The surface covered by this minibinder is an aromatic patch on a bacterial alkylphosphonate uptake protein, ringed by charged and polar side chains.

Target sequence: MWRDYNWDSEDENKVELVVKDCNWNVLSNWDTVMATKDLKVKGGADIKRWDKFKNIRLTDNTEEIESGKMVLRTEFFKKI

Starting binder sequence: SLSSEERDKIISEIIDILGDIVQENPSRMVLRMIIPILKMLMRYASRYNRRLIRDLIRYIKKILDALQ

In the starting model, helices 1 and 3 of the binder did most of the work. Binder Ile15, Leu52 and Leu56 packed against target Trp30, and Met42 from helix 2 reached target Trp7. Around that greasy centre, binder Asp16 paired with target Arg57, binder Arg51 and Arg54 paired with target Glu16, and binder Asp20, Gln23 and Asp55 hydrogen-bonded to target asparagines. All structures here, and every verdict on whether a change helped or hurt binding, were computed; none was checked by experiment.

## Mutant 1: K39P/R54G

These replacements fell in the middle of helix 2 and on the target-facing side of helix 3. The modelled interface deteriorated, so the parent sequence stayed as it was. Lys39 had no steady target contact, but Arg54 had held a salt bridge with target Glu16. The model settled on no reliable arrangement for the mutant, so its new contacts cannot be read. Proline tends to break helices and glycine has no side chain to pair with Glu16; either could have contributed.

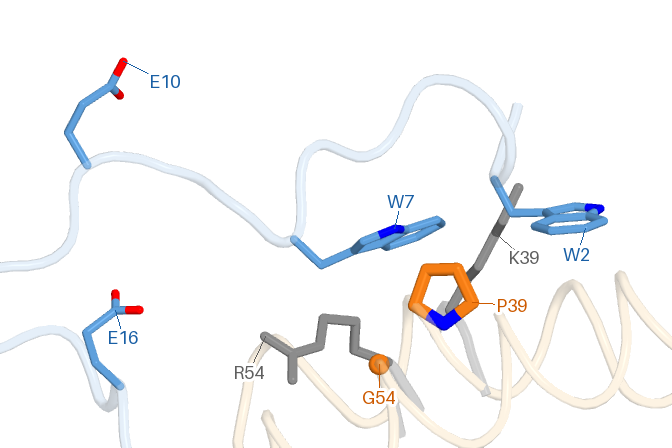
Close-up of R54G and K39P, with the old side chains in gray, the new ones in orange and target residues Trp2, Trp7, Glu10 and Glu16 in blue. Dashes in these pictures mark polar contacts in a single prediction; the description keeps to bonds found in a majority of the models.

## Mutant 2: K39I/L52E

Position 39 was changed again, this time alongside Leu52 in helix 3. The modelled interface deteriorated greatly, and the parent sequence was kept. Leu52 had packed on target Asn29, Trp30 and Arg57, while its backbone hydrogen-bonded to Trp30. No trustworthy pose emerged for the mutant. A likely reason is that a charged glutamate was a poor substitute for leucine against an aromatic ring, though K39I was not tested separately.

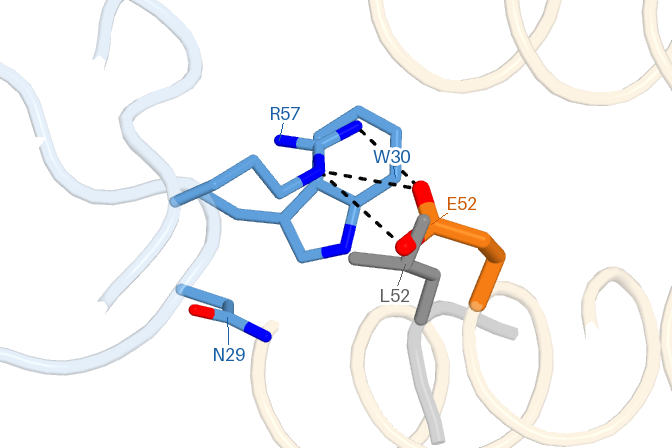
Close-up of L52E near target residues Asn29, Trp30 and Arg57.

## Mutant 3: L56W/R58Q

Both replacements sat in helix 3. Together they were expected to hurt binding badly, and neither was carried forward. Leu56 had packed on target Trp30; Arg58 had made only slight contact with target Asp8. The model gave no dependable placement for Trp56 or Gln58. Tryptophan is much bulkier than leucine and may not have fitted the space beside Trp30.

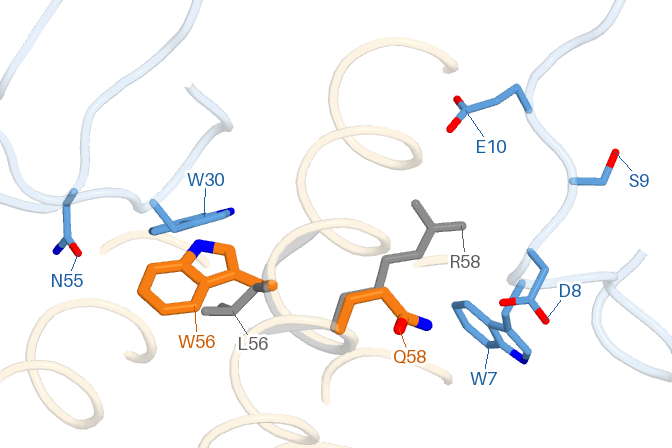
Close-up of L56W and R58Q, laid onto the earlier design's pose, near target residues Trp7, Asp8, Ser9, Glu10, Trp30 and Asn55.

## Mutant 4: Q23D/R43K

Gln23 lay in helix 1 and Arg43 in helix 2. Their joint replacement caused a large predicted loss, leaving the parent sequence unchanged. Gln23 had packed on target Lys54 and Asn55, and its side chain had hydrogen-bonded to Asn55 and to the backbone of Trp30. Arg43 had no steady contact to lose. The mutant's pose was too uncertain to show what Asp23 did, but its shorter side chain may have been unable to cover the same ground.

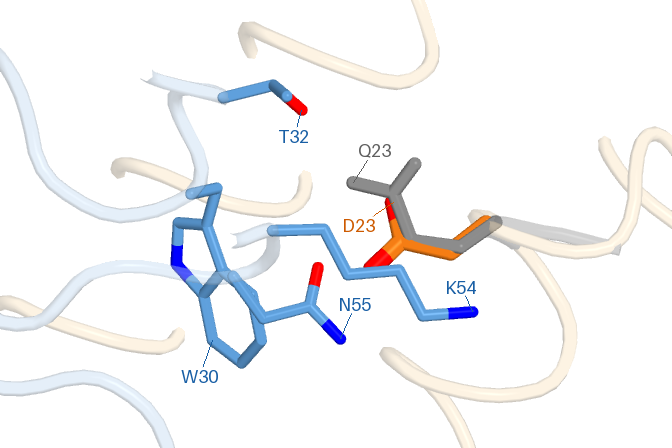
Close-up of Q23D, laid onto the earlier design's pose, near target residues Trp30, Thr32, Lys54 and Asn55.

## Mutant 5: D16Y/Y59K

One replacement was in helix 1, the other in helix 3. The modelled interface improved greatly, and both were carried forward. Asp16 gave up its salt bridge with target Arg57, but Tyr16 packed on Trp30 and Arg57 and hydrogen-bonded to Arg57. Tyr59 had scarcely met Trp30; Lys59 hydrogen-bonded to that residue's backbone. Elsewhere, the backbone of binder Gly19 gained a hydrogen bond to Asn55, and the side chain of binder Tyr48 gained one to the backbone of Leu58. Tyrosine's aromatic ring plausibly suited Trp30, but the gain belonged to the pair.

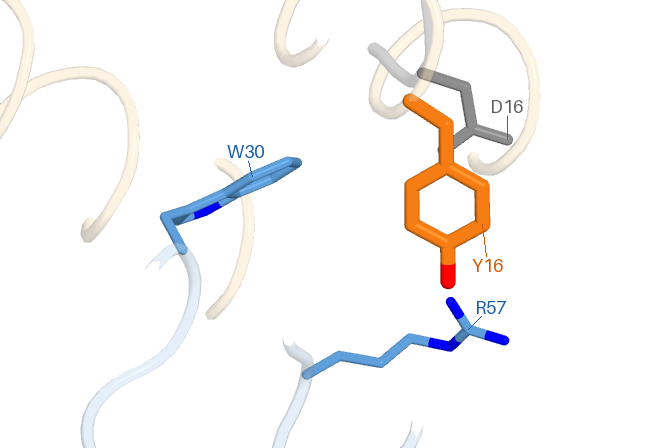
Close-up of D16Y near target residues Trp30 and Arg57.

## Mutant 6: R51Q/D55E

These two helix 3 positions faced target Glu16 and Asn29. The modelled interface deteriorated greatly, and the parent sequence stood. Glu55 kept both the packing and the hydrogen bond that Asp55 had made with Asn29. Arg51 had only brushed Glu16 and Asn29, and Gln51 made no steady contact. The binder also shifted, and Arg54 lost its salt bridge with Glu16. Removing a positive charge near Glu16 may have weakened this corner.

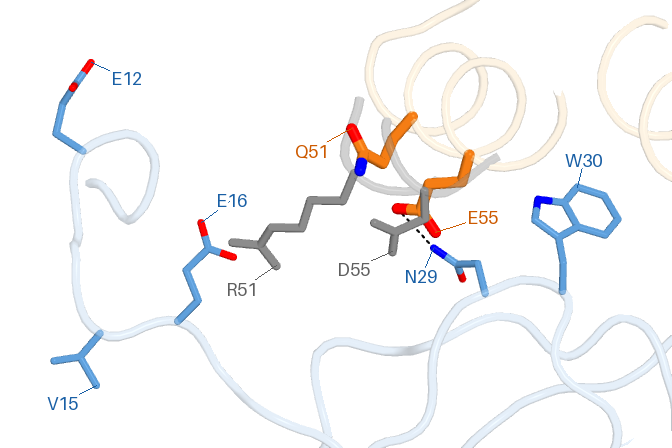
Close-up of D55E and R51Q near target residues Glu12, Val15, Glu16, Asn29 and Trp30.

## Mutant 7: Y16E/K61M

Position 16 changed again, now with Lys61 near the end of helix 3. The pair was expected to help, and both replacements joined the parent sequence. Yet Glu16 of the binder made no steady contact where Tyr16 had packed on target Trp30 and Arg57. Lys61 had barely met target Trp2, and Met61 did no better. The contacts do not explain this improvement.

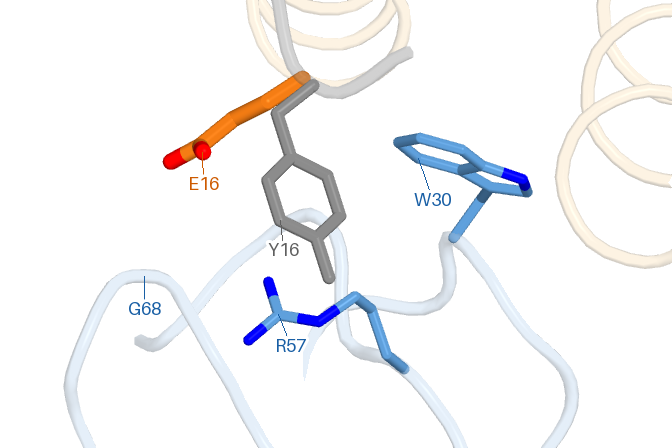
Close-up of Y16E near target residues Trp30, Arg57 and Gly68.

## Mutant 8: G19A/Y48R

Gly19 lay in helix 1 and Tyr48 in helix 3. The modelled interface improved, and both replacements were carried forward. Ala19 kept the backbone hydrogen bond to target Asn55 and added packing on Trp30. Arg48 kept the side-chain hydrogen bond to the backbone of Leu58 and formed a salt bridge with target Glu66, despite sitting near the like charge of Arg57. Binder Glu16 now packed on Arg57, and binder Ile57 on Trp2. The new pairing of opposite charges with Glu66 was one plausible source of the gain.

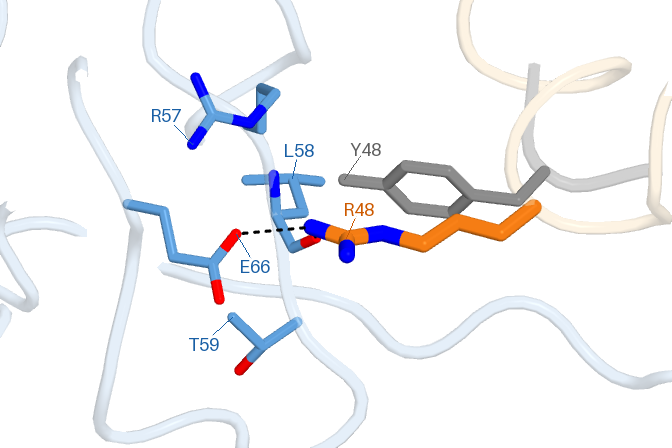
Close-up of Y48R near target residues Arg57, Leu58, Thr59 and Glu66.

## Mutant 9: R51Y/R54Y

Two arginines in helix 3 became tyrosines. The modelled interface deteriorated, and the arginines were retained. Arg51 had packed on target Glu16; Tyr51 packed on Lys14 instead. Arg54 had packed on Trp7 and paired with Glu16, whereas Tyr54 held nothing steadily. Binder Glu16 and Arg47 also lost their packing on Arg57 and Lys14. Tyrosine carries no positive charge to offer Glu16, which probably mattered.

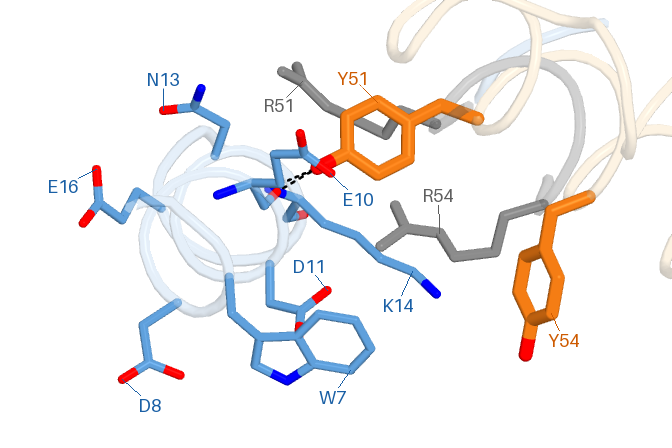
Close-up of R51Y and R54Y near target residues Trp7, Asp8, Glu10, Asp11, Asn13, Lys14 and Glu16.

## Mutant 10: E16W/L56F

Here the replacements touched helix 1 and helix 3, both beside the Trp30 region. They were expected to hurt binding severely, so the parent sequence was kept. Binder Glu16 had packed on and paired with target Arg57, and Leu56 had packed on Trp30. No reliable pose was found for the mutant. Tryptophan could not keep the salt bridge, but Tyr16 had served well in an earlier parent sequence, so lost charge alone is not a full explanation.

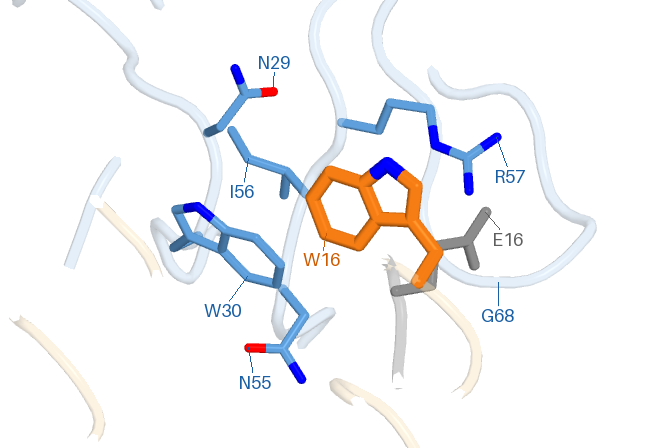
Close-up of E16W near target residues Asn29, Trp30, Asn55, Ile56, Arg57 and Gly68.

## Mutant 11: R48Q/L56M

Both replacements were in helix 3. The modelled interface deteriorated, and neither was adopted. Met56 still packed on target Trp30, as Leu56 had. Gln48, by contrast, lost the hydrogen bond to the backbone of Leu58 and the salt bridge with Glu66, and binder Glu16 stopped packing on Arg57. Glutamine's lack of charge probably counted against it near Glu66.

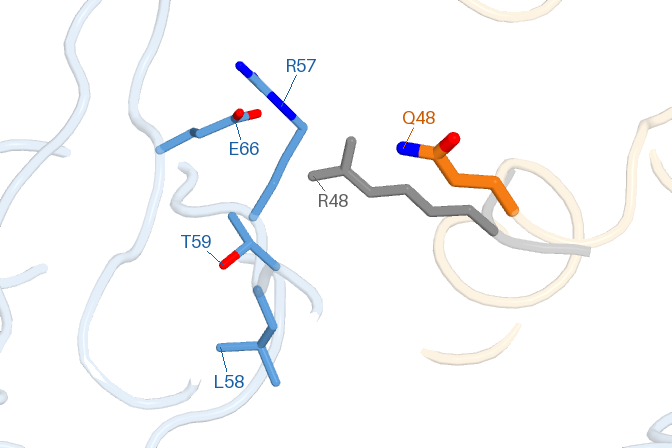
Close-up of R48Q near target residues Arg57, Leu58, Thr59 and Glu66.

## Mutant 12: R48Q/R54T

The same replacement at position 48 was now joined by one at Arg54. The predicted loss was large, and the parent sequence remained. Gln48 only grazed target Leu58. Thr54 lost both the packing on Trp7 and the salt bridge with Glu16, touching Asp8 lightly instead. The pose moved, and binder Arg47 and Ile57 lost their packing on Lys14 and Trp2. Two positive charges had gone from positions that paired with target glutamates, a likely cause of the damage.

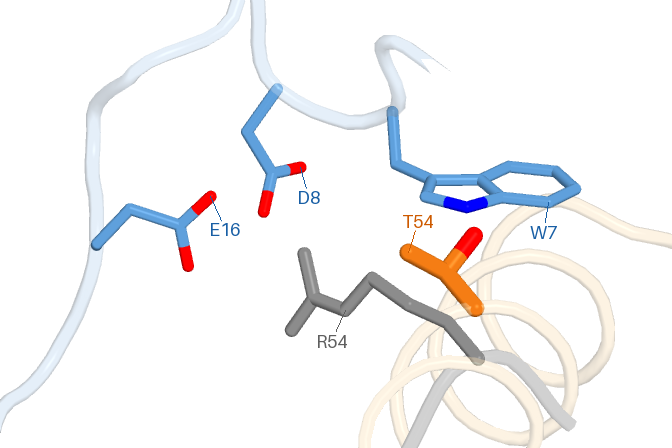
Close-up of R54T near target residues Trp7, Asp8 and Glu16.

## Mutant 13: R54F/D55S

These neighbours in helix 3 were replaced together. The modelled interface deteriorated greatly, and both original residues stayed. Phe54 still packed on target Trp7, and Ser55 kept the packing and hydrogen bond with Asn29. What disappeared was Arg54's salt bridge with Glu16, along with binder Arg47's packing on Lys14. Aromatic contact with Trp7 apparently did not make up for the missing charge.

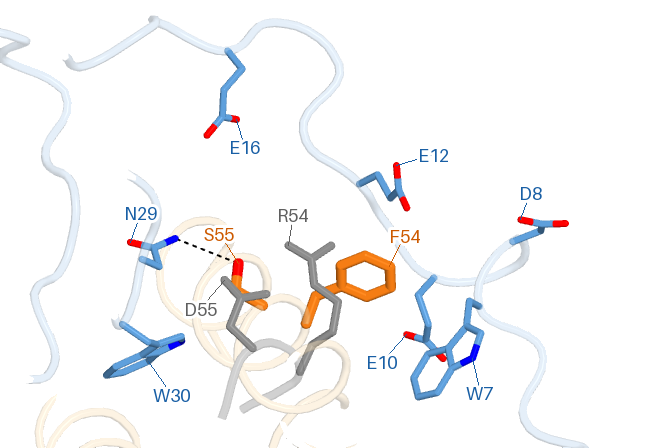
Close-up of R54F and D55S near target residues Trp7, Asp8, Glu10, Glu12, Glu16, Asn29 and Trp30.

## Mutant 14: A19L/R51Q

Ala19 was in helix 1, Arg51 in helix 3. Binding was expected to suffer heavily, and the parent sequence was unchanged. Leu19 packed on target Trp30 and Asn55, but the backbone hydrogen bond to Asn55 was lost, as was the one from binder Asp20. Gln51 gave up the packing on Glu16, and binder Glu16 no longer packed on Arg57. Leucine's extra bulk may have disturbed a close fit, although R51Q could have contributed.

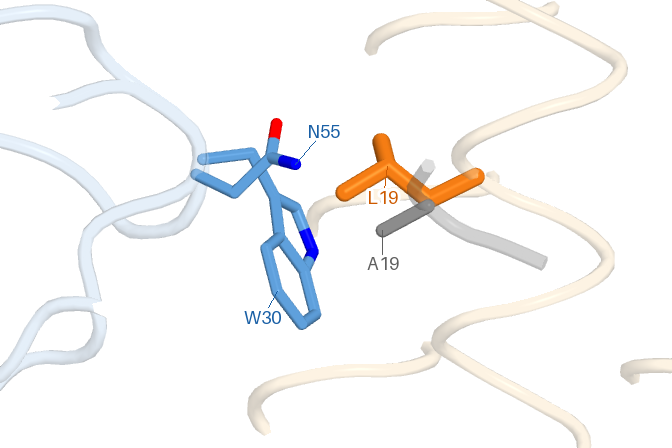
Close-up of A19L near target residues Trp30 and Asn55.

## Mutant 15: Q23N/R51N

Each side chain, one in helix 1 and one in helix 3, became a shorter asparagine. The modelled interface deteriorated, and neither replacement was kept. Asn23 retained the hydrogen bond to target Asn55 but lost the packing on Lys54 and Asn55. Asn51 left Glu16 and only skimmed Asn29. Binder Arg47 gained a hydrogen bond to the backbone of Asn13, while binder Ile57 lost its packing on Trp2. Reduced reach at both positions was a reasonable explanation.

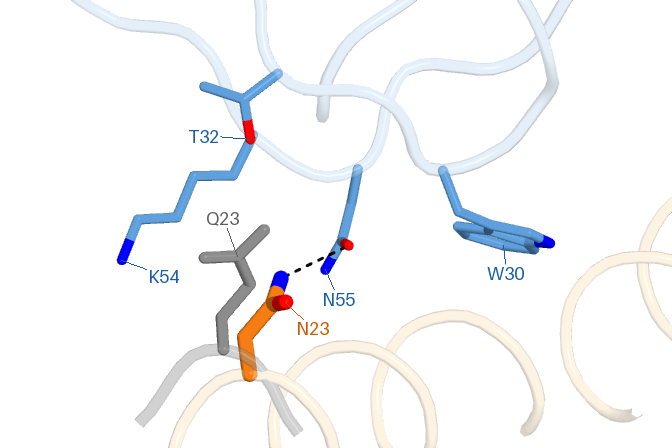
Close-up of Q23N near target residues Trp30, Thr32, Lys54 and Asn55.

## Mutant 16: I15A/K59F

These replacements, in helices 1 and 3, both affected contacts with target Trp30. The modelled interface deteriorated greatly, and the parent sequence was retained. Ala15 barely reached the ring that Ile15 had packed against, and Phe59 lost the hydrogen bond to Trp30's backbone. Binder Leu52 also lost its packing there. Binder Asp20 gained a salt bridge with Lys54, evidently too little to compensate. Alanine's small size probably left Trp30 poorly covered.

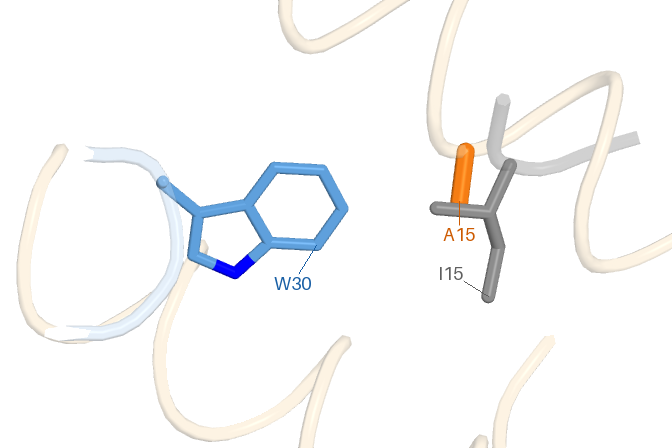
Close-up of I15A near target residue Trp30.

## The best design and what this target wants

The best design overall was mutant 8, which differed from the starting sequence by D16E/G19A/Y48R/Y59K/K61M and was predicted to bind far better.

Final binder sequence: SLSSEERDKIISEIIEILADIVQENPSRMVLRMIIPILKMLMRYASRRNRRLIRDLIRKIMKILDALQ

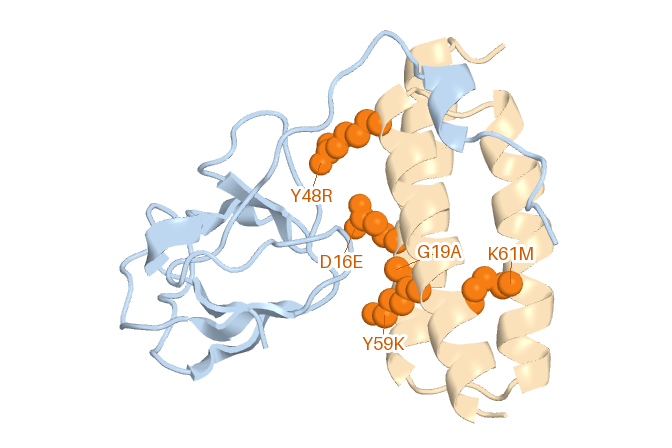
The whole final complex, with the target in pale blue, the binder in pale orange and the side chains that differ from the start shown as orange spheres.

Every mutant carried two replacements, so these lessons describe what the predictions favored, not the proven effect of single residues.

Target Trp30 called for snug, greasy side chains: isoleucine at 15, and leucine at 52 and 56. Alanine at 15, glutamate at 52 and larger aromatics at 56 all appeared in losing pairs. Methionine at 56 kept its contact, so its own effect stayed unclear. Position 19 favored small alanine over leucine, and lysine at 59 suited the backbone of Trp30.

Target Glu16 and Glu66 favored positive charge. Arginine at 54 was the most consistent case: glycine, tyrosine, threonine and phenylalanine all accompanied losses. Arginine at 51 likewise outlasted glutamine, tyrosine and asparagine, and arginine at 48 outlasted glutamine in two different pairs.

Near target Lys54 and Asn55, glutamine at 23 was favored over the shorter aspartate and asparagine. Opposite Arg57, glutamate at 16 belonged to the best design, but tyrosine had also done well there, so that preference was less certain. Aspartate at 55 served Asn29, yet glutamate and serine kept the same contacts, leaving its importance unresolved. The predictions advised against trimming the arginines, shrinking the contacts on Trp30 or crowding the helix 1 face at position 19.